A glycine flanked by alanines on an exposed helix is the most distinctive residue of this site on a YCII-related domain-containing protein from Sphingomonadales. Having no side chain, it leaves the helix backbone open to approach.

Target sequence: MNTSNKRALRVAVHVPVAPATLAALLGGHRGALEDDPVMARMLAILRAPGALGDFGVYHGVAEIGLGWETFAPSPDANPTLGSAGQIEHSPTVTLVSWIPAEAPAEAIDGALAALMDAHPWEVPVIEVTETRLLVRG

Starting minibinder, 88 residues: DVDGEAKVTVEKYKEKEHLIIGKAELELEGKEYEVKLYLYKESKNLLIVSKDIVLPVEVDDYKIVLKGGTAYFKYDGKKYKLEFSKKN

The predicted pose of the binder on its target:
């Protein structure tokens, strides 16, 4: 068995979802993922031919993390979700996918820009990390 | 046959070696959206993107975004004819 290291960009998108979406996913109802409007739009970008999925062996692969983002609005803020200076919790699904390093830079930049454009937050959390995947052959 | 029609009016674009990035207005089901276009020149894929809608659209020739033309896509279980035009 031969193994090799493949360089990749790990993209993690923190997607705010409805509380009902998170509850359904925790209850084992996986279809709730595609039914959530924000998540559906993010998945449409990740799954689109020519964007992320056409560059190597990791077509359409995504990991899903369930949880919450926690934050405290600025004391000077006029928040819509809570009180200034108090801790907030927002249901969040972490959507993780990998872009092969050999993908054209313009395709990578376009896919990342599309994720930013589709994200509902003013300051979305999208992490891009250079990594190595250990693969067979 | 199609179940409806949509229109994209391209306001401006930048053509790169492998990608066309544009700003446009999408009309779909009586609603208008300000959208970004991401057209991959080597593939048959156009992404129409906003915070309210994302449509992946297969195109036969990327030049339909530049010069006008027609594509088709499915949305919410319906098939649409999509017309491209350029804003003067």
């Amino acid at each position: 068995m031969n193994t090799s290291n493949k360089r990749a960009l790990r993209v993690a998108v923190h997607v705010p979802v409805a509380p009902a979406t998170l509850a359904a996913l925790l209850g084992g109802h996986r279809g709730a993922l595609e039914d959530d409007p924000v998540m559906a739009r993010m998945l449409a970008i990740l799954r689109a031919p020519g964007a992320l999925g056409d560059f190597g062996v990791y077509h359409g692969v995504a990991e899903i993390g369930l949880g919450w983002e926690t934050f405290a609005p600025s004391p000077d803020a006029n928040p819509t979700l809570g009180s200034a200076g108090q801790i907030e919790h927002s249901p969040t699904v972490t959507l993780v996918s990998w872009i092969p390093a050999e993908a054209p830079a313009e395709a990578i930049d376009g896919a990342l820009a599309a994720l930013m454009d589709a994200h509902p937050w003013e300051v979305p959390v999208i992490e891009v990390t250079e990594t190595r995947l250990l693969v067979r052959g | 046959d199609v179940d409806g029609e949509a229109k994209v009016t391209v306001e401006k674009y930048k053509e790169k070696e492998h990608l066309i990035i544009g700003k446009a207005e999408l009309e779909l089901e009586g609603k208008e959206y300000e959208v970004k276009l991401y057209l991959y020149k080597e593939s048959k894929n156009l992404l129409i993107v906003s915070k309210d809608i994302v449509l992946p659209v297969e195109v036969d020739d990327y030049k339909i975004v530049l010069k006008g033309g027609t594509a088709y896509f499915k949305y919410d279980g319906k098939k649409y004819k999509l017309e491209f035009s350029k804003k003067n």

All structures and binding effects here are computed, and would need experiments to confirm them. Each design modifies the baseline, the best design so far. Target residues are marked as such; all others belong to the binder.

## Design 1: positions 36 and 38

Would passing over arginine in place of Lys36 and threonine in place of Tyr38 mean missing a better binder?

Result: No, predicted binding declines sharply, and no reliable complex forms. On strand 3, Tyr38 lies across target Gly110, Ala113 and Ala114 and hydrogen-bonds to target Asp117, which Lys36 only grazes. Threonine is probably too short to cover that patch, though either replacement could contribute.

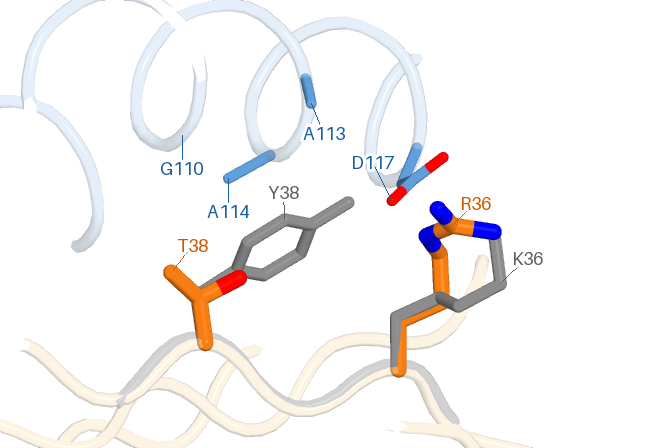
Thr38 and Arg36 on the baseline pose near target Gly110 and Asp117, with old side chains gray, new ones orange and target residues blue. Each close-up shows one of several predicted models, with close polar atoms joined by dashes; some don't hold up in repeat predictions, and the text doesn't count them.

## Design 2: positions 45 and 53

Does lysine in place of Asn45, with leucine in place of Ile53, count as a gain-of-binding variant?

Result: No, it is predicted to lose heavily, with no dependable placement on the target. Asn45, on strand 4, rests against target Pro49, while Ile53, on strand 5, only brushes target Arg41. A long, charged lysine may fit poorly beside the proline's loop.

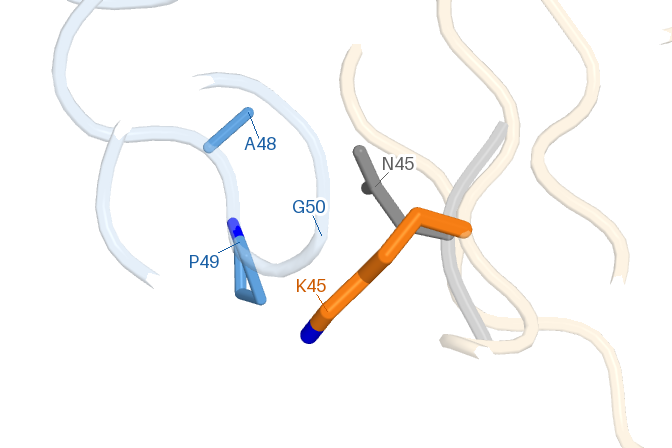
Lysine in place of Asn45, on the baseline pose near target Pro49.

## Design 3: position 45

If we put threonine in place of Asn45, do we lose affinity?

Result: No, we gain predicted affinity. Thr45 keeps the contact with target Pro49 and adds a hydrogen bond to its backbone, suggesting that a compact hydroxyl-bearing side chain suits this loop. Thr45 joins the baseline.

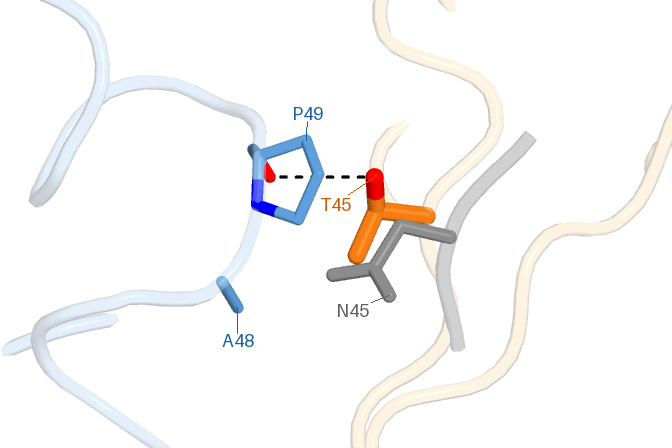
Threonine in place of Asn45, beside target Ala48 and Pro49.

## Design 4: position 38

Does arginine in place of Tyr38 strengthen or weaken the complex?

Result: It greatly weakens the modelled complex, leaving its arrangement uncertain. Arginine could in principle pair with target Asp117, but apparently cannot substitute for a ring lying over target Gly110, Ala113 and Ala114.

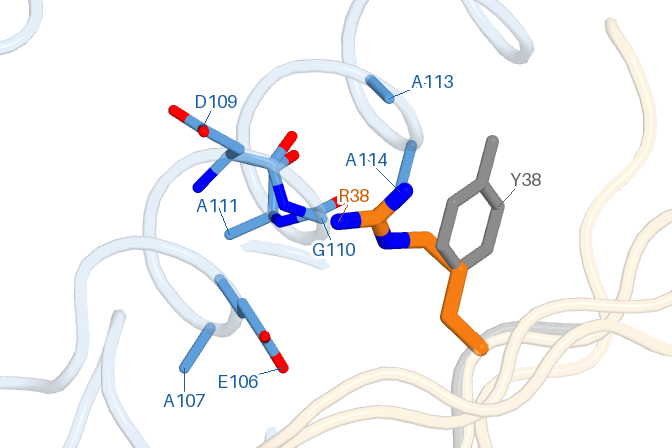
Arginine in place of Tyr38, on the baseline pose near target Gly110, Ala113 and Ala114.

## Design 5: positions 45 and 54

Is lysine in place of Thr45, with isoleucine in place of Val54, harmful or helpful?

Result: Very harmful, by prediction, and no convincing complex emerges. Lysine removes the threonine that bonds to target Pro49. On strand 5, Val54 sits against target Arg41 and Ile45, where a larger side chain might crowd the fit.

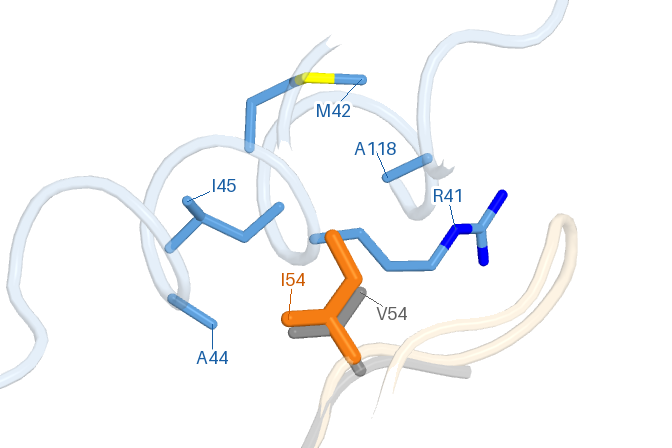
Isoleucine in place of Val54, on the baseline pose near target Arg41 and Ile45.

## Design 6: positions 52 and 53

Would dropping the design with glutamate in place of Asp52 and alanine in place of Ile53 cost us a better binder?

Result: No, computed binding declines steeply, and the binder cannot be placed reliably. Loop residue Asp52 and neighbouring Ile53 only skim target Arg41, so their contacts do not explain the loss.

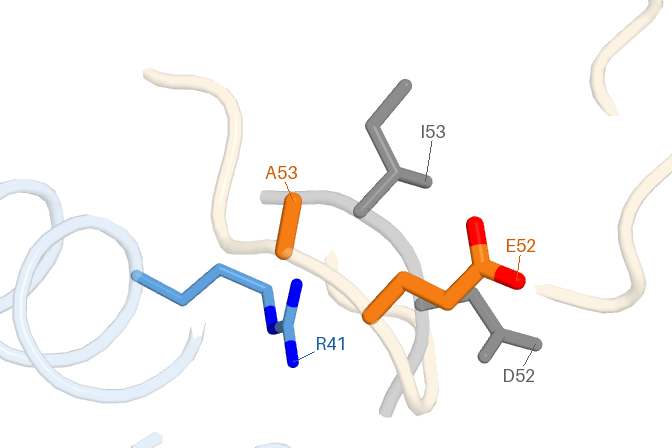
Glu52 and Ala53 on the baseline pose near target Arg41.

## Design 7: positions 16 and 40

Should aspartate in place of Lys16, with phenylalanine in place of Tyr40, be considered a gain-of-binding variant?

Result: Yes, it gains predicted binding. On strand 3, Phe40 gives up tyrosine's hydrogen bonds to the backbone of target Ala107 and Ala111, but extends its packing from target Ala107 to Gly110 and Ala111. Loop residue 16 still touches target Glu106, now with a like charge. Better nonpolar packing may outweigh that repulsion, but neither replacement is tested alone. Both join the baseline.

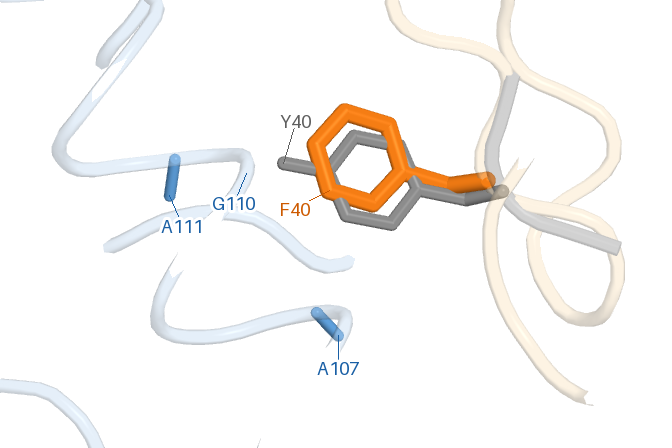
Phenylalanine in place of Tyr40, beside target Ala107, Gly110 and Ala111.

## Design 8: positions 42 and 52

With lysine in place of Glu42 and tyrosine in place of Asp52, do we lose affinity?

Result: Yes, expected affinity falls a long way, with no trustworthy bound structure. Of these loop residues, Glu42 has no lasting target contact and Asp52 hardly reaches target Arg41, so the contacts leave the cause unclear.

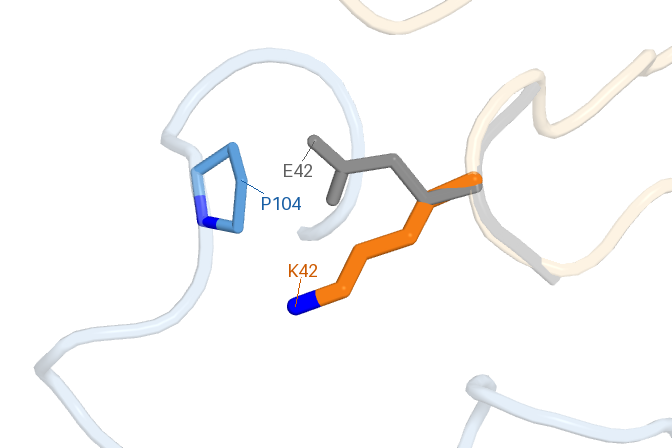
Lysine in place of Glu42, on the baseline pose with target Pro104.

## Design 9: positions 19 and 40

Do lysine in place of Leu19 and leucine in place of Phe40 strengthen or weaken the complex?

Result: They weaken it severely in the model. Position 19, on strand 2, still meets target Glu106, but Leu40 leaves target Ala107, Gly110 and Ala111 for target Ala51. His18 loses its backbone hydrogen bond to target Glu106, and Val49 and Val54 lose some packing, suggesting that the binder shifts.

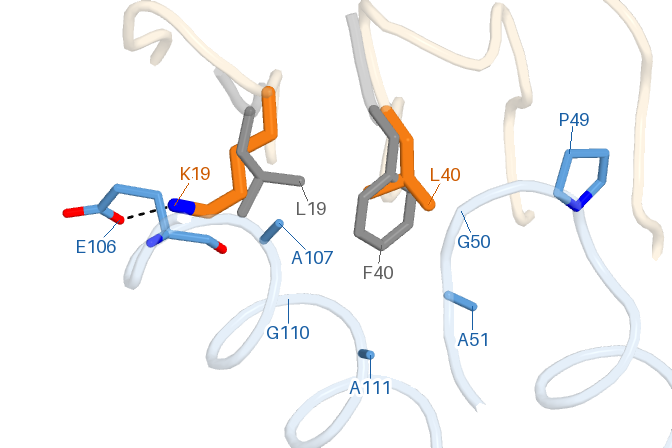
Leu40 and Lys19 with target Ala51, Glu106, Ala107, Gly110 and Ala111.

## Design 10: positions 21 and 56

Are serine in place of Ile21 and alanine in place of Pro56 harmful or helpful?

Result: Helpful, the predictions suggest. Position 21, on strand 2, has no persistent target contact before or after, and Ala56, on strand 5, gives up proline's contact with target Ala44. Elsewhere, Leu19 now reaches target Gly110 and Leu47 reaches target Ile45, so the benefit may be an indirect settling of the sheet. Both replacements join the baseline.

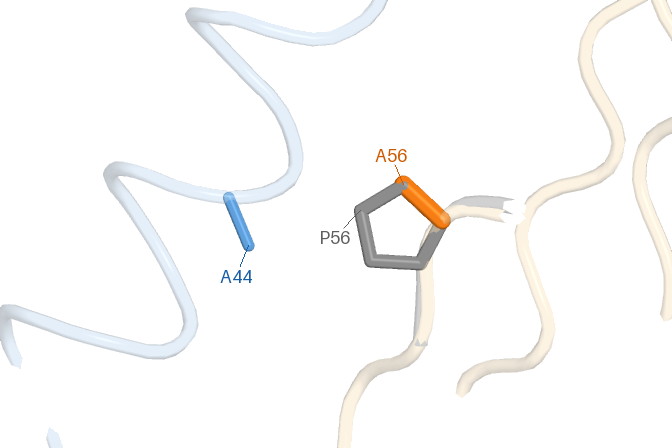
Alanine in place of Pro56, with target Ala44.

## Design 11: positions 16 and 18

Would skipping phenylalanine in place of Asp16 and glutamate in place of His18 mean overlooking a better binder?

Result: No, predicted binding drops sharply. Phe16 still touches target Glu106, but Glu18 keeps only target Pro104. Backbone hydrogen bonds from positions 17 and 18 to target Glu106 disappear, and Phe40 loses target Ala111. The new glutamate may be repelled, or the new ring may displace the loop.

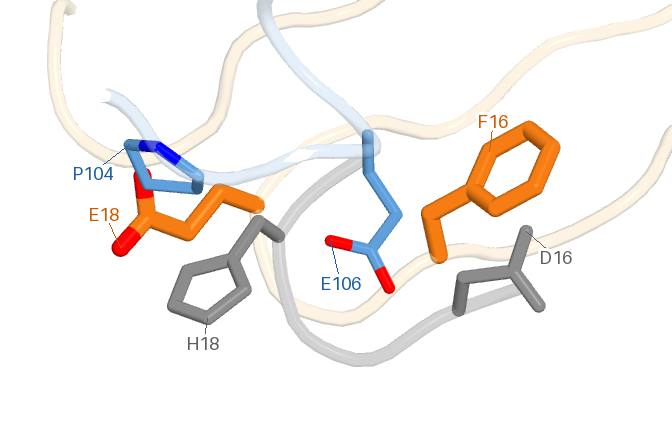
Glu18 and Phe16 with target Pro104 and Glu106.

## Design 12: position 52

Is glutamate in place of Asp52 a gain-of-binding variant?

Result: No, computed binding is about the same. Glu52 gains a backbone hydrogen bond to target Arg41 and Lys51 reaches target His119, yet added contacts need not bring a benefit. The baseline keeps Asp52. This tolerance points to Ala53 as the likelier problem in design 6, although the baselines differ.

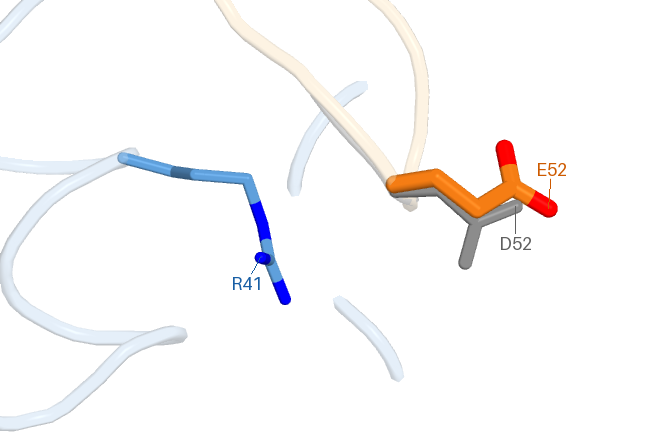
Glutamate in place of Asp52, beside target Arg41.

## Design 13: position 38

If we put leucine in place of Tyr38, do we lose affinity?

Result: Yes, predicted affinity falls greatly. Leucine still covers target Gly110 and Ala114, but loses target Ala113 and the hydrogen bond to target Asp117. Leu19 and Phe40 also lose target Gly110. Being nonpolar seems insufficient here without tyrosine's flat ring and hydroxyl.

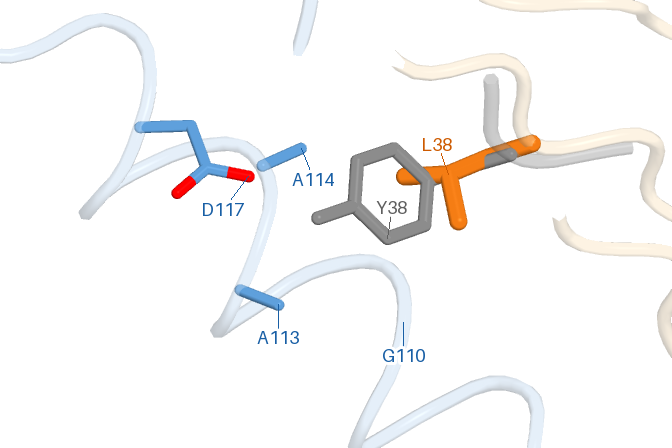
Leucine in place of Tyr38, with target Gly110, Ala113, Ala114 and Asp117.

## Design 14: positions 17 and 47

Do arginine in place of Glu17 and serine in place of Leu47 strengthen or weaken the complex?

Result: They are predicted to weaken it drastically, leaving no clear binding mode. Leu47, on strand 4, covers target Ile45 and Ala48, a nonpolar patch that small, polar serine probably suits poorly. Arginine might also disturb the loop's backbone hydrogen bond to target Glu106.

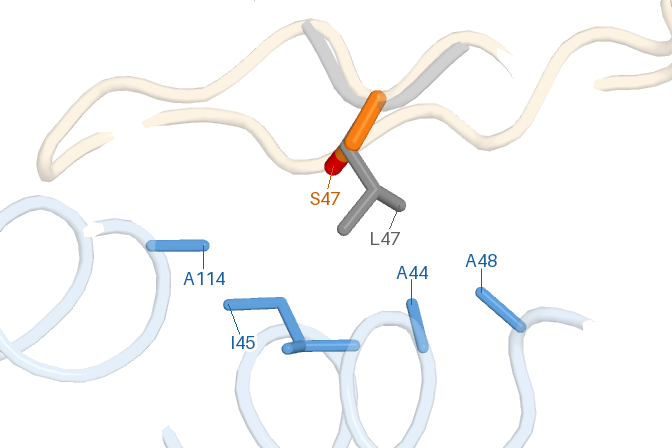
Serine in place of Leu47, on the baseline pose near target Ile45 and Ala48.

## Design 15: positions 40 and 45

Are asparagine in place of Phe40 and leucine in place of Thr45 harmful or helpful?

Result: Harmful, according to the model. Asn40 only grazes target Gly50 and Ala107, while Leu45 trades target Pro49 for target Ala48 and Ala51. Ser43 lets go of target Pro49, and Leu47 of target Ala48. New packing between Tyr38 and target Asp117 apparently does not compensate.

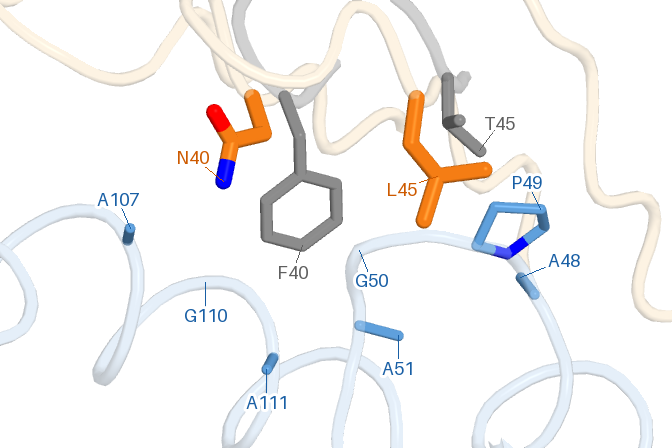
Leu45 and Asn40 with target Ala48, Pro49, Ala51 and Ala107.

## Design 16: positions 38 and 53

Would leaving out leucine in place of Tyr38 and glutamine in place of Ile53 mean missing a better binder?

Result: No, expected binding is far poorer, with no credible complex. Leu38 alone already loses the bond to target Asp117 and fares badly. Changing Ile53, which scarcely meets target Arg41, brings no rescue.

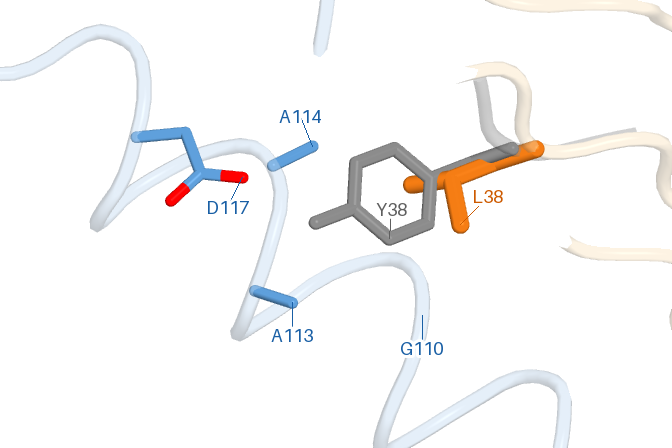
Leucine in place of Tyr38, on the baseline pose near target Gly110, Ala114 and Asp117.

## What this target wants

Design 10 is the best overall, with a confidently modelled interface and far better predicted binding than the start. It carries Asp16, Ser21, Phe40, Thr45 and Ala56.

Final sequence: DVDGEAKVTVEKYKEDEHLISGKAELELEGKEYEVKLYLFKESKTLLIVSKDIVLAVEVDDYKIVLKGGTAYFKYDGKKYKLEFSKKN

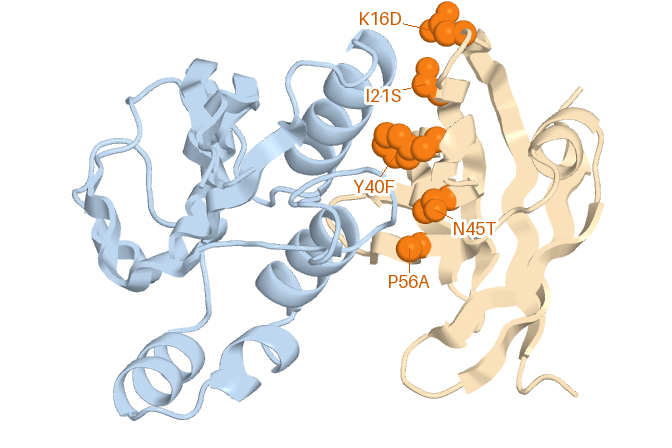
The final complex, with the target pale blue, the binder pale orange and side chains that differ from the start as orange spheres.

The predictions favor two aromatic rings over the target's glycine and alanine surface: tyrosine at 38, reaching target Asp117, and phenylalanine at 40. Nonpolar Leu19, Leu47, Val49 and Val54 extend the packing across the target's helices. Compact, polar Thr45 and Ser43 meet target Pro49, while the backbone at 17 and 18 holds target Glu106 and that of Lys51 holds target Arg41.

The predictions argue most directly against arginine or leucine at 38. Paired replacements also suggest avoiding nonaromatic residues at 40, lysine at 45, serine at 47, glutamate at 18 and changes to Ile53.